Engineer: The target is a Zn-ribbon domain-containing OB-fold protein from Actinomycetes: MDPSPFSGGTMDLRDVPAPDLDDPLFQGYWAGTAKGKLILPRCSGCERMNWPPRAMCPHCRSLKFEWEEHRPSGTLFSWTVVGRATAPGYREVPYTVGIIALDDAPVRLMGTVVGVEPDDIAMDMPLSARFTKAGSSLEFTVVQWGPALSRPVSSI

The starting minibinder, our first incumbent, is: MAFNLSNLSQEQWDRLAEAFFEKLEKFARRHGGRMDEEELYEFAKEVLEDVFGDPEEIEDFSEDEFISFFEMMMLLMIIRFR

The predicted pose of the binder on its target:
């Protein structure tokens, strides 16, 4: 059975341990991914985006952040091809972990890179977020990044 | 005796995130974005030294353990456990 690079079917994510969905630093993010949205924190004091989330803004020391939706598109900044099945629930190797620079904010996010052969991966390649169900006893939604689909079809 | 990333304090988390992104720019630019195993090892070592400061505990890690730590750290930045 050949894996599908566009649906997450080659990576069975059911064994991925759920994050702490009640962690107040990440709660807006996980609520967003569950709805197929990329929702990120912006400092209310200086308006800078913060990723990963912090309890206090490192720029202005504000304790207040607003969660806002961003376009789920970016470009690849850095990546590594993982050849060892050491991460919990990521059993099938190889897989790619990337750092993605968002198109509409000065934020770099991390996630797996799917739907592209390792030899075809390049810095600055355009990627779109995909929202993939994970976990089993406590389900959640992870963000994976891949080339934009050529047809306007939701890949739920 | 070994580092346990799942029990990080808030201060350690903030320092890890800061050190990770501060050093990422340098390492990513050297090779057009891809980090091979040698670069992952050096990157992970520099981040761990910057955050934890104990080279003796870091020197107990094999090269494979450093690479695995870096891969796990990248995944922890996506999925934070307690």
């Amino acid at each position: 059975m050949d894996p599908s690079p566009f649906s997450g079917g080659t990576m069975d994510l059911r064994d991925v341990p759920a994050p702490d969905l009640d962690d107040p630093l990440f709660q807006g993010y996980w609520a967003g991914t569950a709805k197929g949205k990329l929702i990120l924190p912006r400092c209310s004091g200086c308006e800078r985006m913060n990723w990963p989330p912090r309890a206090m803004c490192p720029h202005c020391r504000s304790l207040k952040f607003e969660w806002e939706e961003h376009r789920p598109s970016g470009t690849l900044f850095s990546w590594t091809v993982v050849g060892r099945a050491t991460a919990p629930g990521y059993r099938e190797v190889p897989y790619t972990v990337g750092i993605i620079a968002l198109d509409d904010a000065p934020v770099r996010l991390m996630g797996t890179v799917v739907g592209v052969e390792p030899d075809d991966i390049a810095m600055d390649m355009p990627l779109s977020a995909r929202f993939t169900k994970a976990g089993s006893s406590l389900e959640f939604t992870v963000v994976q990044w891949g080339p934009a689909l050529s047809r306007p079809v939701s890949s739920i | 005796m070994a580092f346990n990333l799942s029990n990080l304090s808030q201060e350690q988390w903030d320092r890890l995130a800061e050190a990770f992104f501060e050093k990422l720019e340098k390492f990513a630019r050297r090779h057009g974005g891809r980090m091979d195993e040698e670069e992952l090892y050096e990157f992970a070592k520099e981040v761990l030294e910057d955050v934890f400061g104990d080279p003796e505990e870091i020197e107990d890690f094999s090269e494979d353990e450093f690479i695995s730590f870096f891969e796990m750290m990248m995944l922890l930045m996506i999925i934070r456990f307690r």

Where does it sit?

Analyst: Against the target's strand from Phe77 to Val82, the neighboring hydrophobic residues Val97, Ile99 and Met110, and a patch around Phe26 and Trp30. All structures and outcomes here are computational predictions of the interface, not measurements.

Engineer: Binder Ala28 touches target Phe77, Leu40 touches Thr80, Glu71 touches Val82, and Arg80 meets Asp23 and Phe26. Is the binder improved by A28G+L40M+E71G+R80P?

Analyst: It appears so, greatly, and this becomes the incumbent. The pose shifts. Binder Pro80 nestles among target Phe26, Tyr29, Trp30 and Trp51, Met40 reaches Val82 and Arg84, and both glycines only graze the target. Proline suits aromatic surroundings, but no single mutation can take the credit.

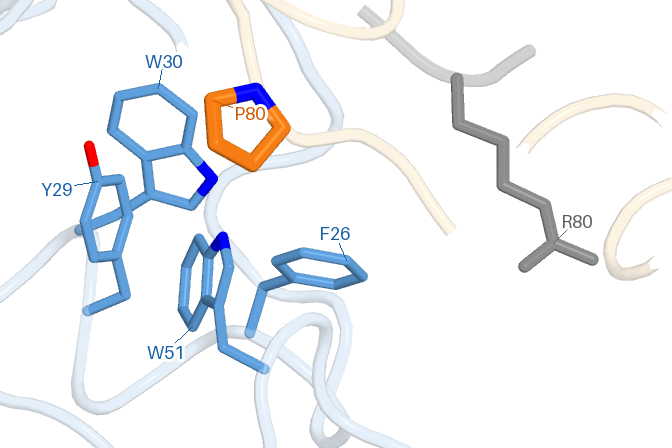
R80P beside target Phe26, Tyr29, Trp30 and Trp51, with the old side chain gray, the new orange and target residues blue. Throughout, dashed lines are the polar contacts of just the one model drawn; the text follows the consensus of the predictions, so the two can differ.

Engineer: Binder Glu25, in helix 1, lies against target Phe77 and Ile99 and forms a salt bridge with Arg108. True or false: E25D weakens binding.

Analyst: True, predicted binding weakens. Aspartate keeps the salt bridge but loses the packing, probably because it is too short.

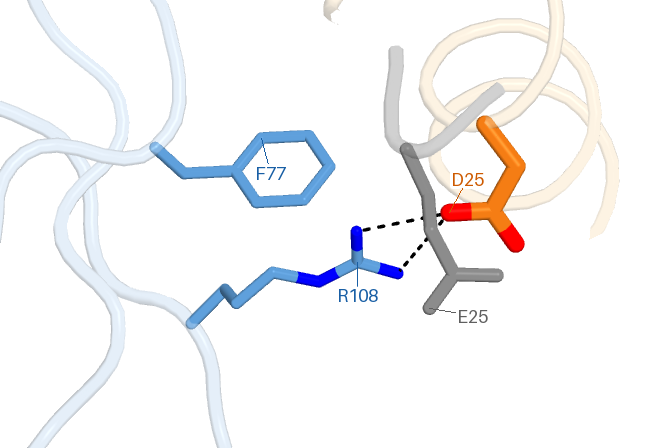
E25D with target Phe77 and Arg108.

Engineer: Binder Met74, in helix 4, rests on target Val97. In deciding what to keep, should we expect M74F to bind worse than the incumbent?

Analyst: Yes, it is predicted to be worse. The ring adds target Thr80 and Val82, but binder Leu24 loses Thr80 and Glu25 loses Phe77. Rigid bulk may unsettle helix 1.

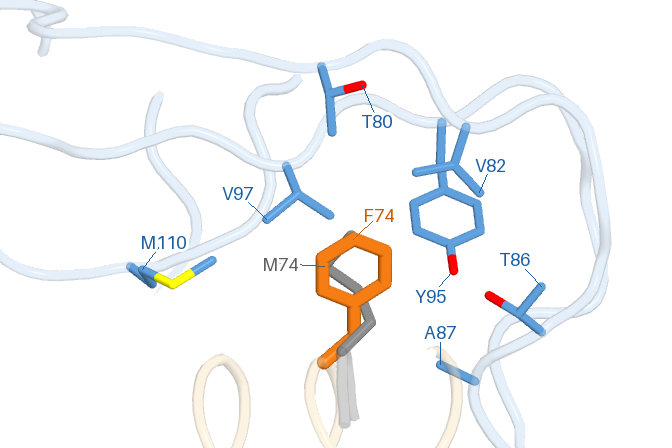
M74F near target Thr80, Val82 and Val97.

Engineer: Binder Gly28, ending helix 1, skims target Ser78, Trp79 and Thr80. Is G28Y an improvement?

Analyst: No, it is a large predicted step backward. Tyrosine contacts target Phe77, Ser78 and Ile99, and the pose shifts. A large side chain probably prevents the helix's close approach.

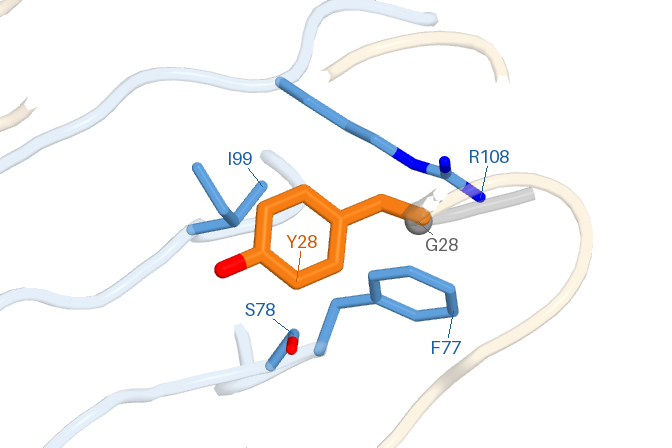
G28Y among target Phe77, Ser78, Ile99 and Arg108.

Engineer: The backbone of binder Gly32, in a loop, hydrogen-bonds to target Trp79. Does G32L improve the binder?

Analyst: It appears not; modelled binding is far worse, and no reliable pose emerges. The turn may need glycine's flexibility or lack room for a side chain.

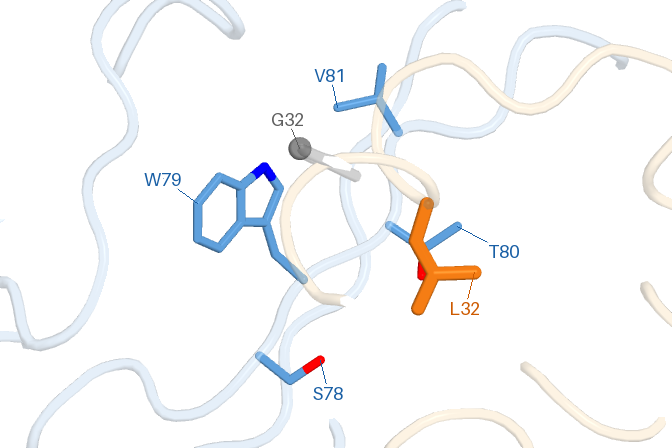
G32L overlaid on the earlier pose, beside target Ser78, Trp79, Thr80 and Val81.

Engineer: Binder Ile79, in the tail, touches target Val16, Pro19, Trp30, Phe140 and Val142. True or false: I79Y makes a weaker binder.

Analyst: True, in the prediction. Tyrosine keeps those partners and adds a hydrogen bond to the backbone of target Pro17. The contacts don't explain the loss, though bulk may matter.

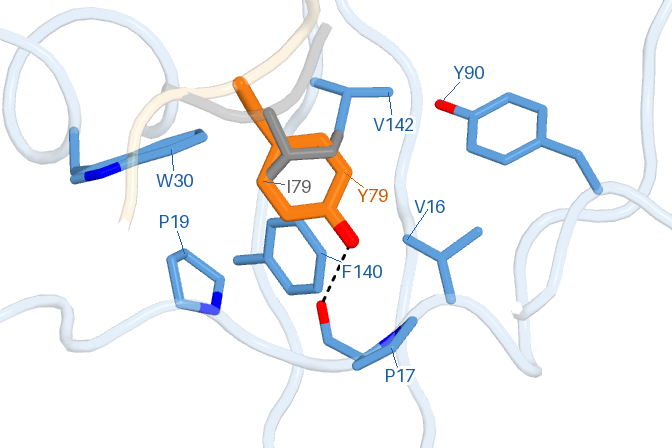
I79Y near target Val16, Pro17, Pro19 and Trp30.

Engineer: Binder Ile78, in helix 4, sits on target Val97 and Thr112. Should I78M bind worse than the incumbent?

Analyst: No, it is expected to bind better, and it becomes the incumbent. Methionine trades target Thr112 for Tyr90 and Met110 while keeping Val97. Its flexible, unbranched chain probably fits this hydrophobic surface better.

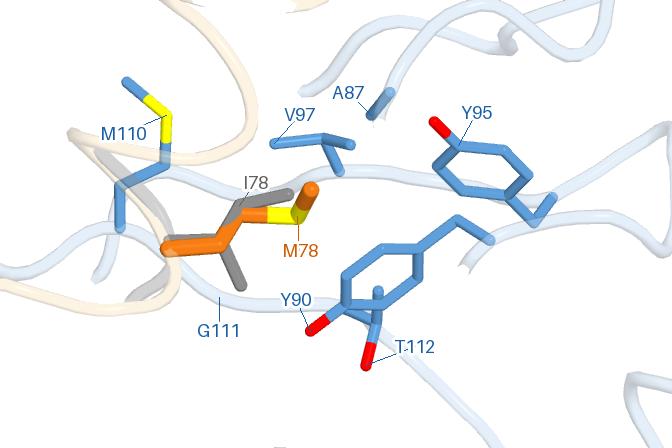
I78M among target Tyr90, Val97, Met110 and Thr112.

Engineer: Binder Arg29 contacts target Phe77, Ser78 and Met123. Gly28 grazes the target around Trp79, Gly71 around Ala87, and Arg82 at Asp23 and Phe26. Is G28R+R29E+G71I+R82E an improvement?

Analyst: No, it is predicted to be much worse, and the pose shifts. Binder Arg28 reaches target Phe77, Met123 and Asp124, and Ile71 meets Val82, but neither new glutamate holds a contact. Bulk at 28 is a suspect, given G28Y, but the effects can't be separated.

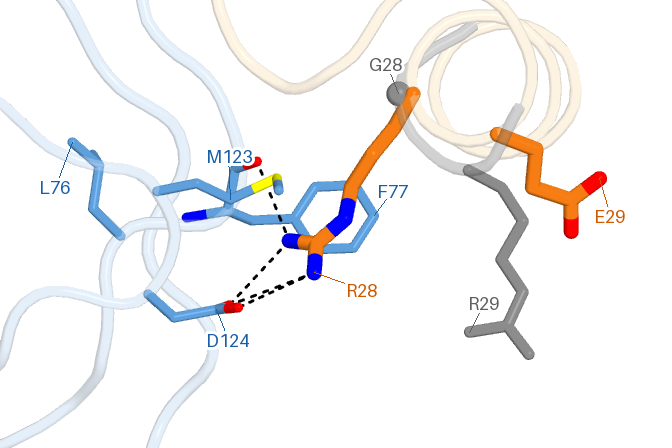
G28R+R29E near target Phe77, Met123 and Asp124.

Engineer: Binder Pro80 lies against target Phe26, Tyr29, Trp30 and Trp51, its backbone hydrogen-bonded to Trp30. Is the binder improved by P80V?

Analyst: It appears not; computed binding worsens. Valine merely brushes target Phe26. Proline's ring probably both fits the aromatic pocket and holds the tail in shape.

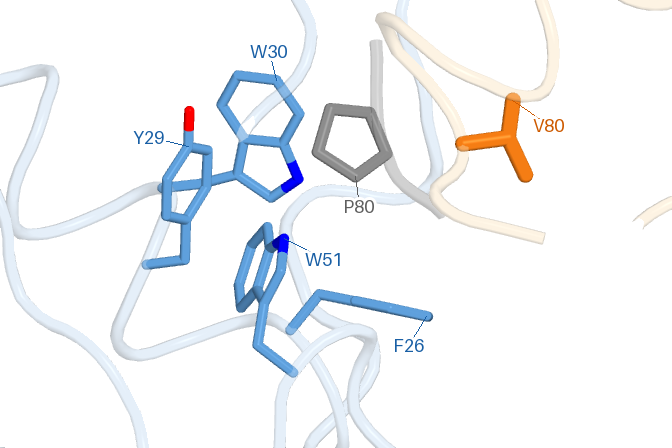
P80V with target Phe26, Tyr29, Trp30 and Trp51.

Engineer: Binder Glu25 still packs against target Phe77 and Ile99 and pairs with Arg108. True or false: E25K weakens binding.

Analyst: True, as modelled. Lysine retains that packing but brings a positive charge near target Arg108. Together with E25D, this suggests both length and negative charge matter.

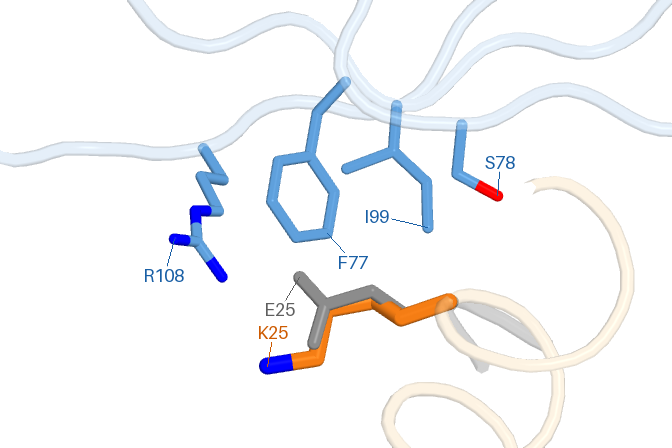
E25K with target Phe77, Ser78, Ile99 and Arg108.

Engineer: Binder Asp64, in helix 4, hardly reaches target Arg84. Should D64E bind worse than the incumbent?

Analyst: No, predicted binding is about the same, so Asp64 stays. Glutamate forms a salt bridge with target Arg84, but water may compete for that pairing, leaving little gain.

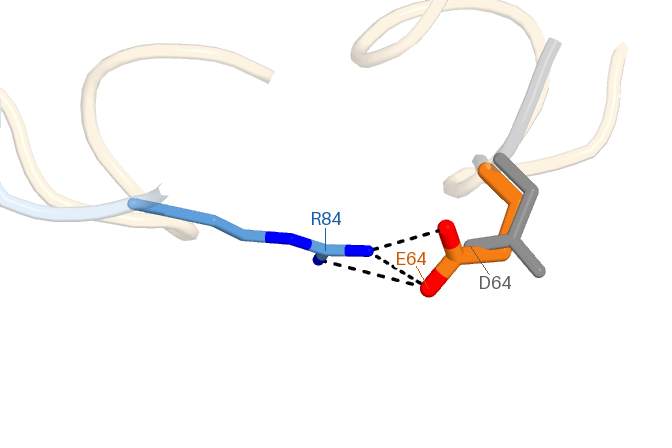
D64E beside target Arg84.

Engineer: Binder Gly33 pairs its backbone with target Val81, Arg34 and Asp36 skim the target around Gly83, and Ile67 rests on Arg84 and Thr86. Is G33S+R34H+D36N+I67E an improvement?

Analyst: No, it is a predicted step backward. Binder Ser33 keeps the pairing, His34 packs against target Val81, Asn36 has no lasting contact, and Glu67 adds a salt bridge with Arg84. Binder Met35 loses its backbone bond to target Gly83, which may contribute, but no mutation can be singled out.

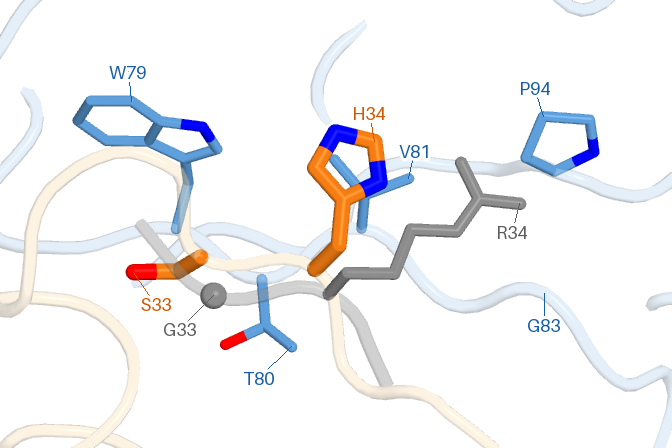
G33S+R34H along target Trp79, Thr80, Val81 and Gly83.

Engineer: Binder Leu24, in helix 1, contacts target Thr80 and Met110. Does L24V improve the binder?

Analyst: It appears not; predicted binding drops sharply. Valine keeps target Met110 but loses Thr80. It probably leaves a gap, and it is also less suited to a helix.

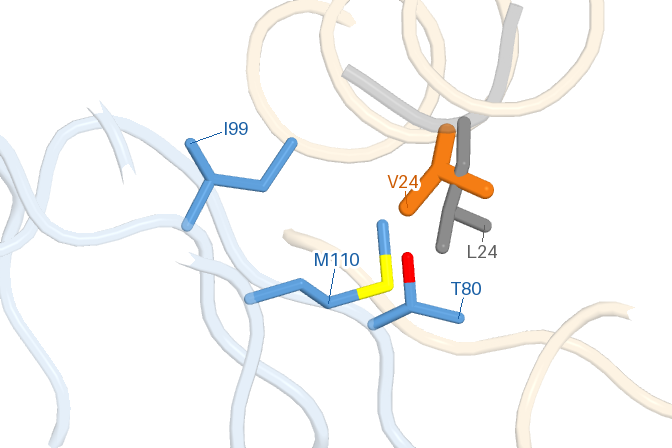
L24V with target Thr80, Ile99 and Met110.

Engineer: Binder Gly32 now only brushes target Trp79. True or false: G32W makes a weaker binder.

Analyst: True, far weaker in the prediction, with no trustworthy pose. As with leucine, the turn seems unable to accept bulk, however little the glycine touches.

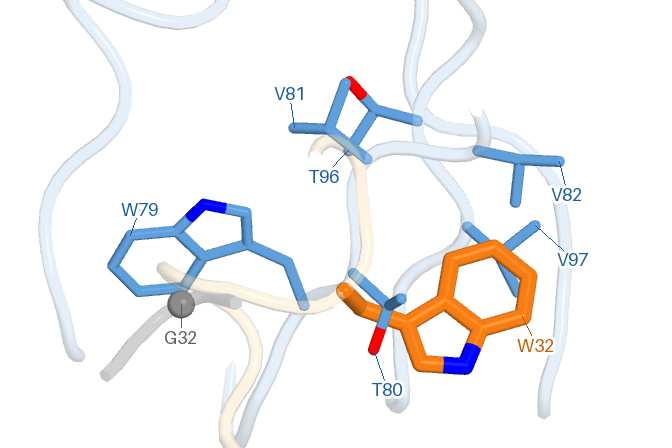
G32W overlaid on the earlier pose, near target Trp79, Thr80, Val81 and Val97.

Engineer: Binder Asp14, in helix 1, forms a salt bridge with target Arg54. Should D14A bind worse than the incumbent?

Analyst: Yes, it is expected to be worse. Alanine makes no lasting contact, so the charge pair was probably contributing.

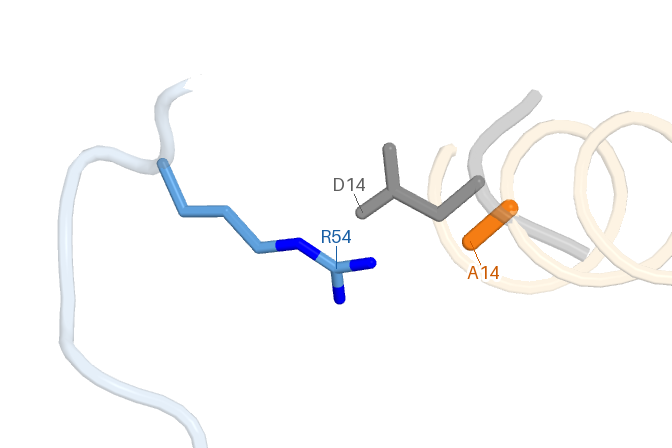
D14A beside target Arg54.

Engineer: Binder Ile79 still touches target Val16, Pro19, Trp30, Phe140 and Val142. Is I79N an improvement?

Analyst: Yes, a predicted improvement, and it becomes the incumbent. Asparagine keeps only target Trp30 from that set and hydrogen-bonds to Tyr90. Elsewhere, binder Gly28 and Arg29 gain backbone hydrogen bonds to target Ser78, and Gly28 also pairs with Trp79. A compact polar residue may let the binder seat better than isoleucine or tyrosine does.

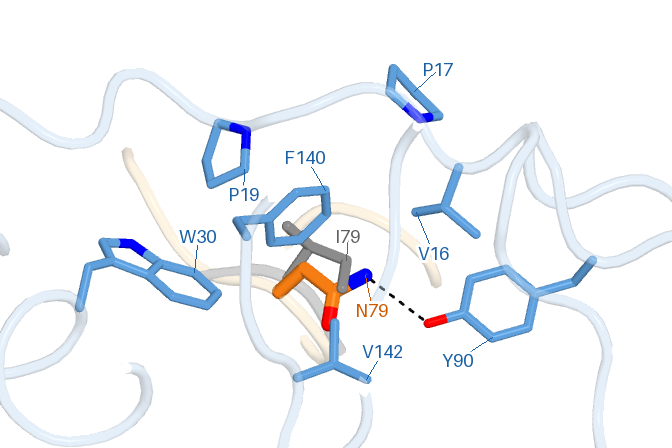
I79N near target Pro19, Trp30 and Tyr90.

Engineer: Which design comes out best overall?

Analyst: The one carrying A28G+L40M+E71G+I78M+I79N+R80P. It has a confidently modelled interface and is predicted to bind far better than the start: MAFNLSNLSQEQWDRLAEAFFEKLEKFGRRHGGRMDEEEMYEFAKEVLEDVFGDPEEIEDFSEDEFISFFGMMMLLMMNPFR

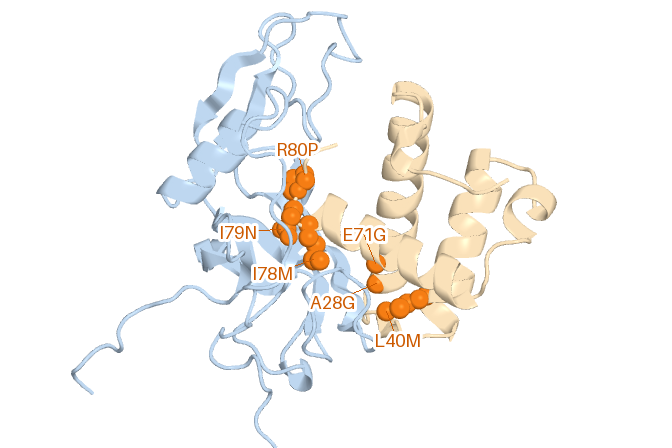
The whole final complex, target pale blue and binder pale orange, with side chains that differ from the start as orange spheres.

Engineer: So what does this target want from a binder?

Analyst: The predictions favor close backbone pairing along target Trp79 to Gly83, with glycine at binder positions 28 and 32. They favor binder Leu24, Met74 and Met78 on the surface formed by target Thr80, Val97 and Met110. In the binder's tail, they favor Pro80 in the aromatic pocket around target Trp30, and Asn79 bonding to target Tyr90. Acidic binder residues suit two target arginines: Glu25 for Arg108 and Asp14 for Arg54.

They disfavor bulk at binder positions 28 and 32, aromatic rings at 74 and 79, valine at 24 or 80, and a shorter or positive side chain at 25. Extra contacts alone, including a new salt bridge to target Arg84, do not ensure better predicted binding.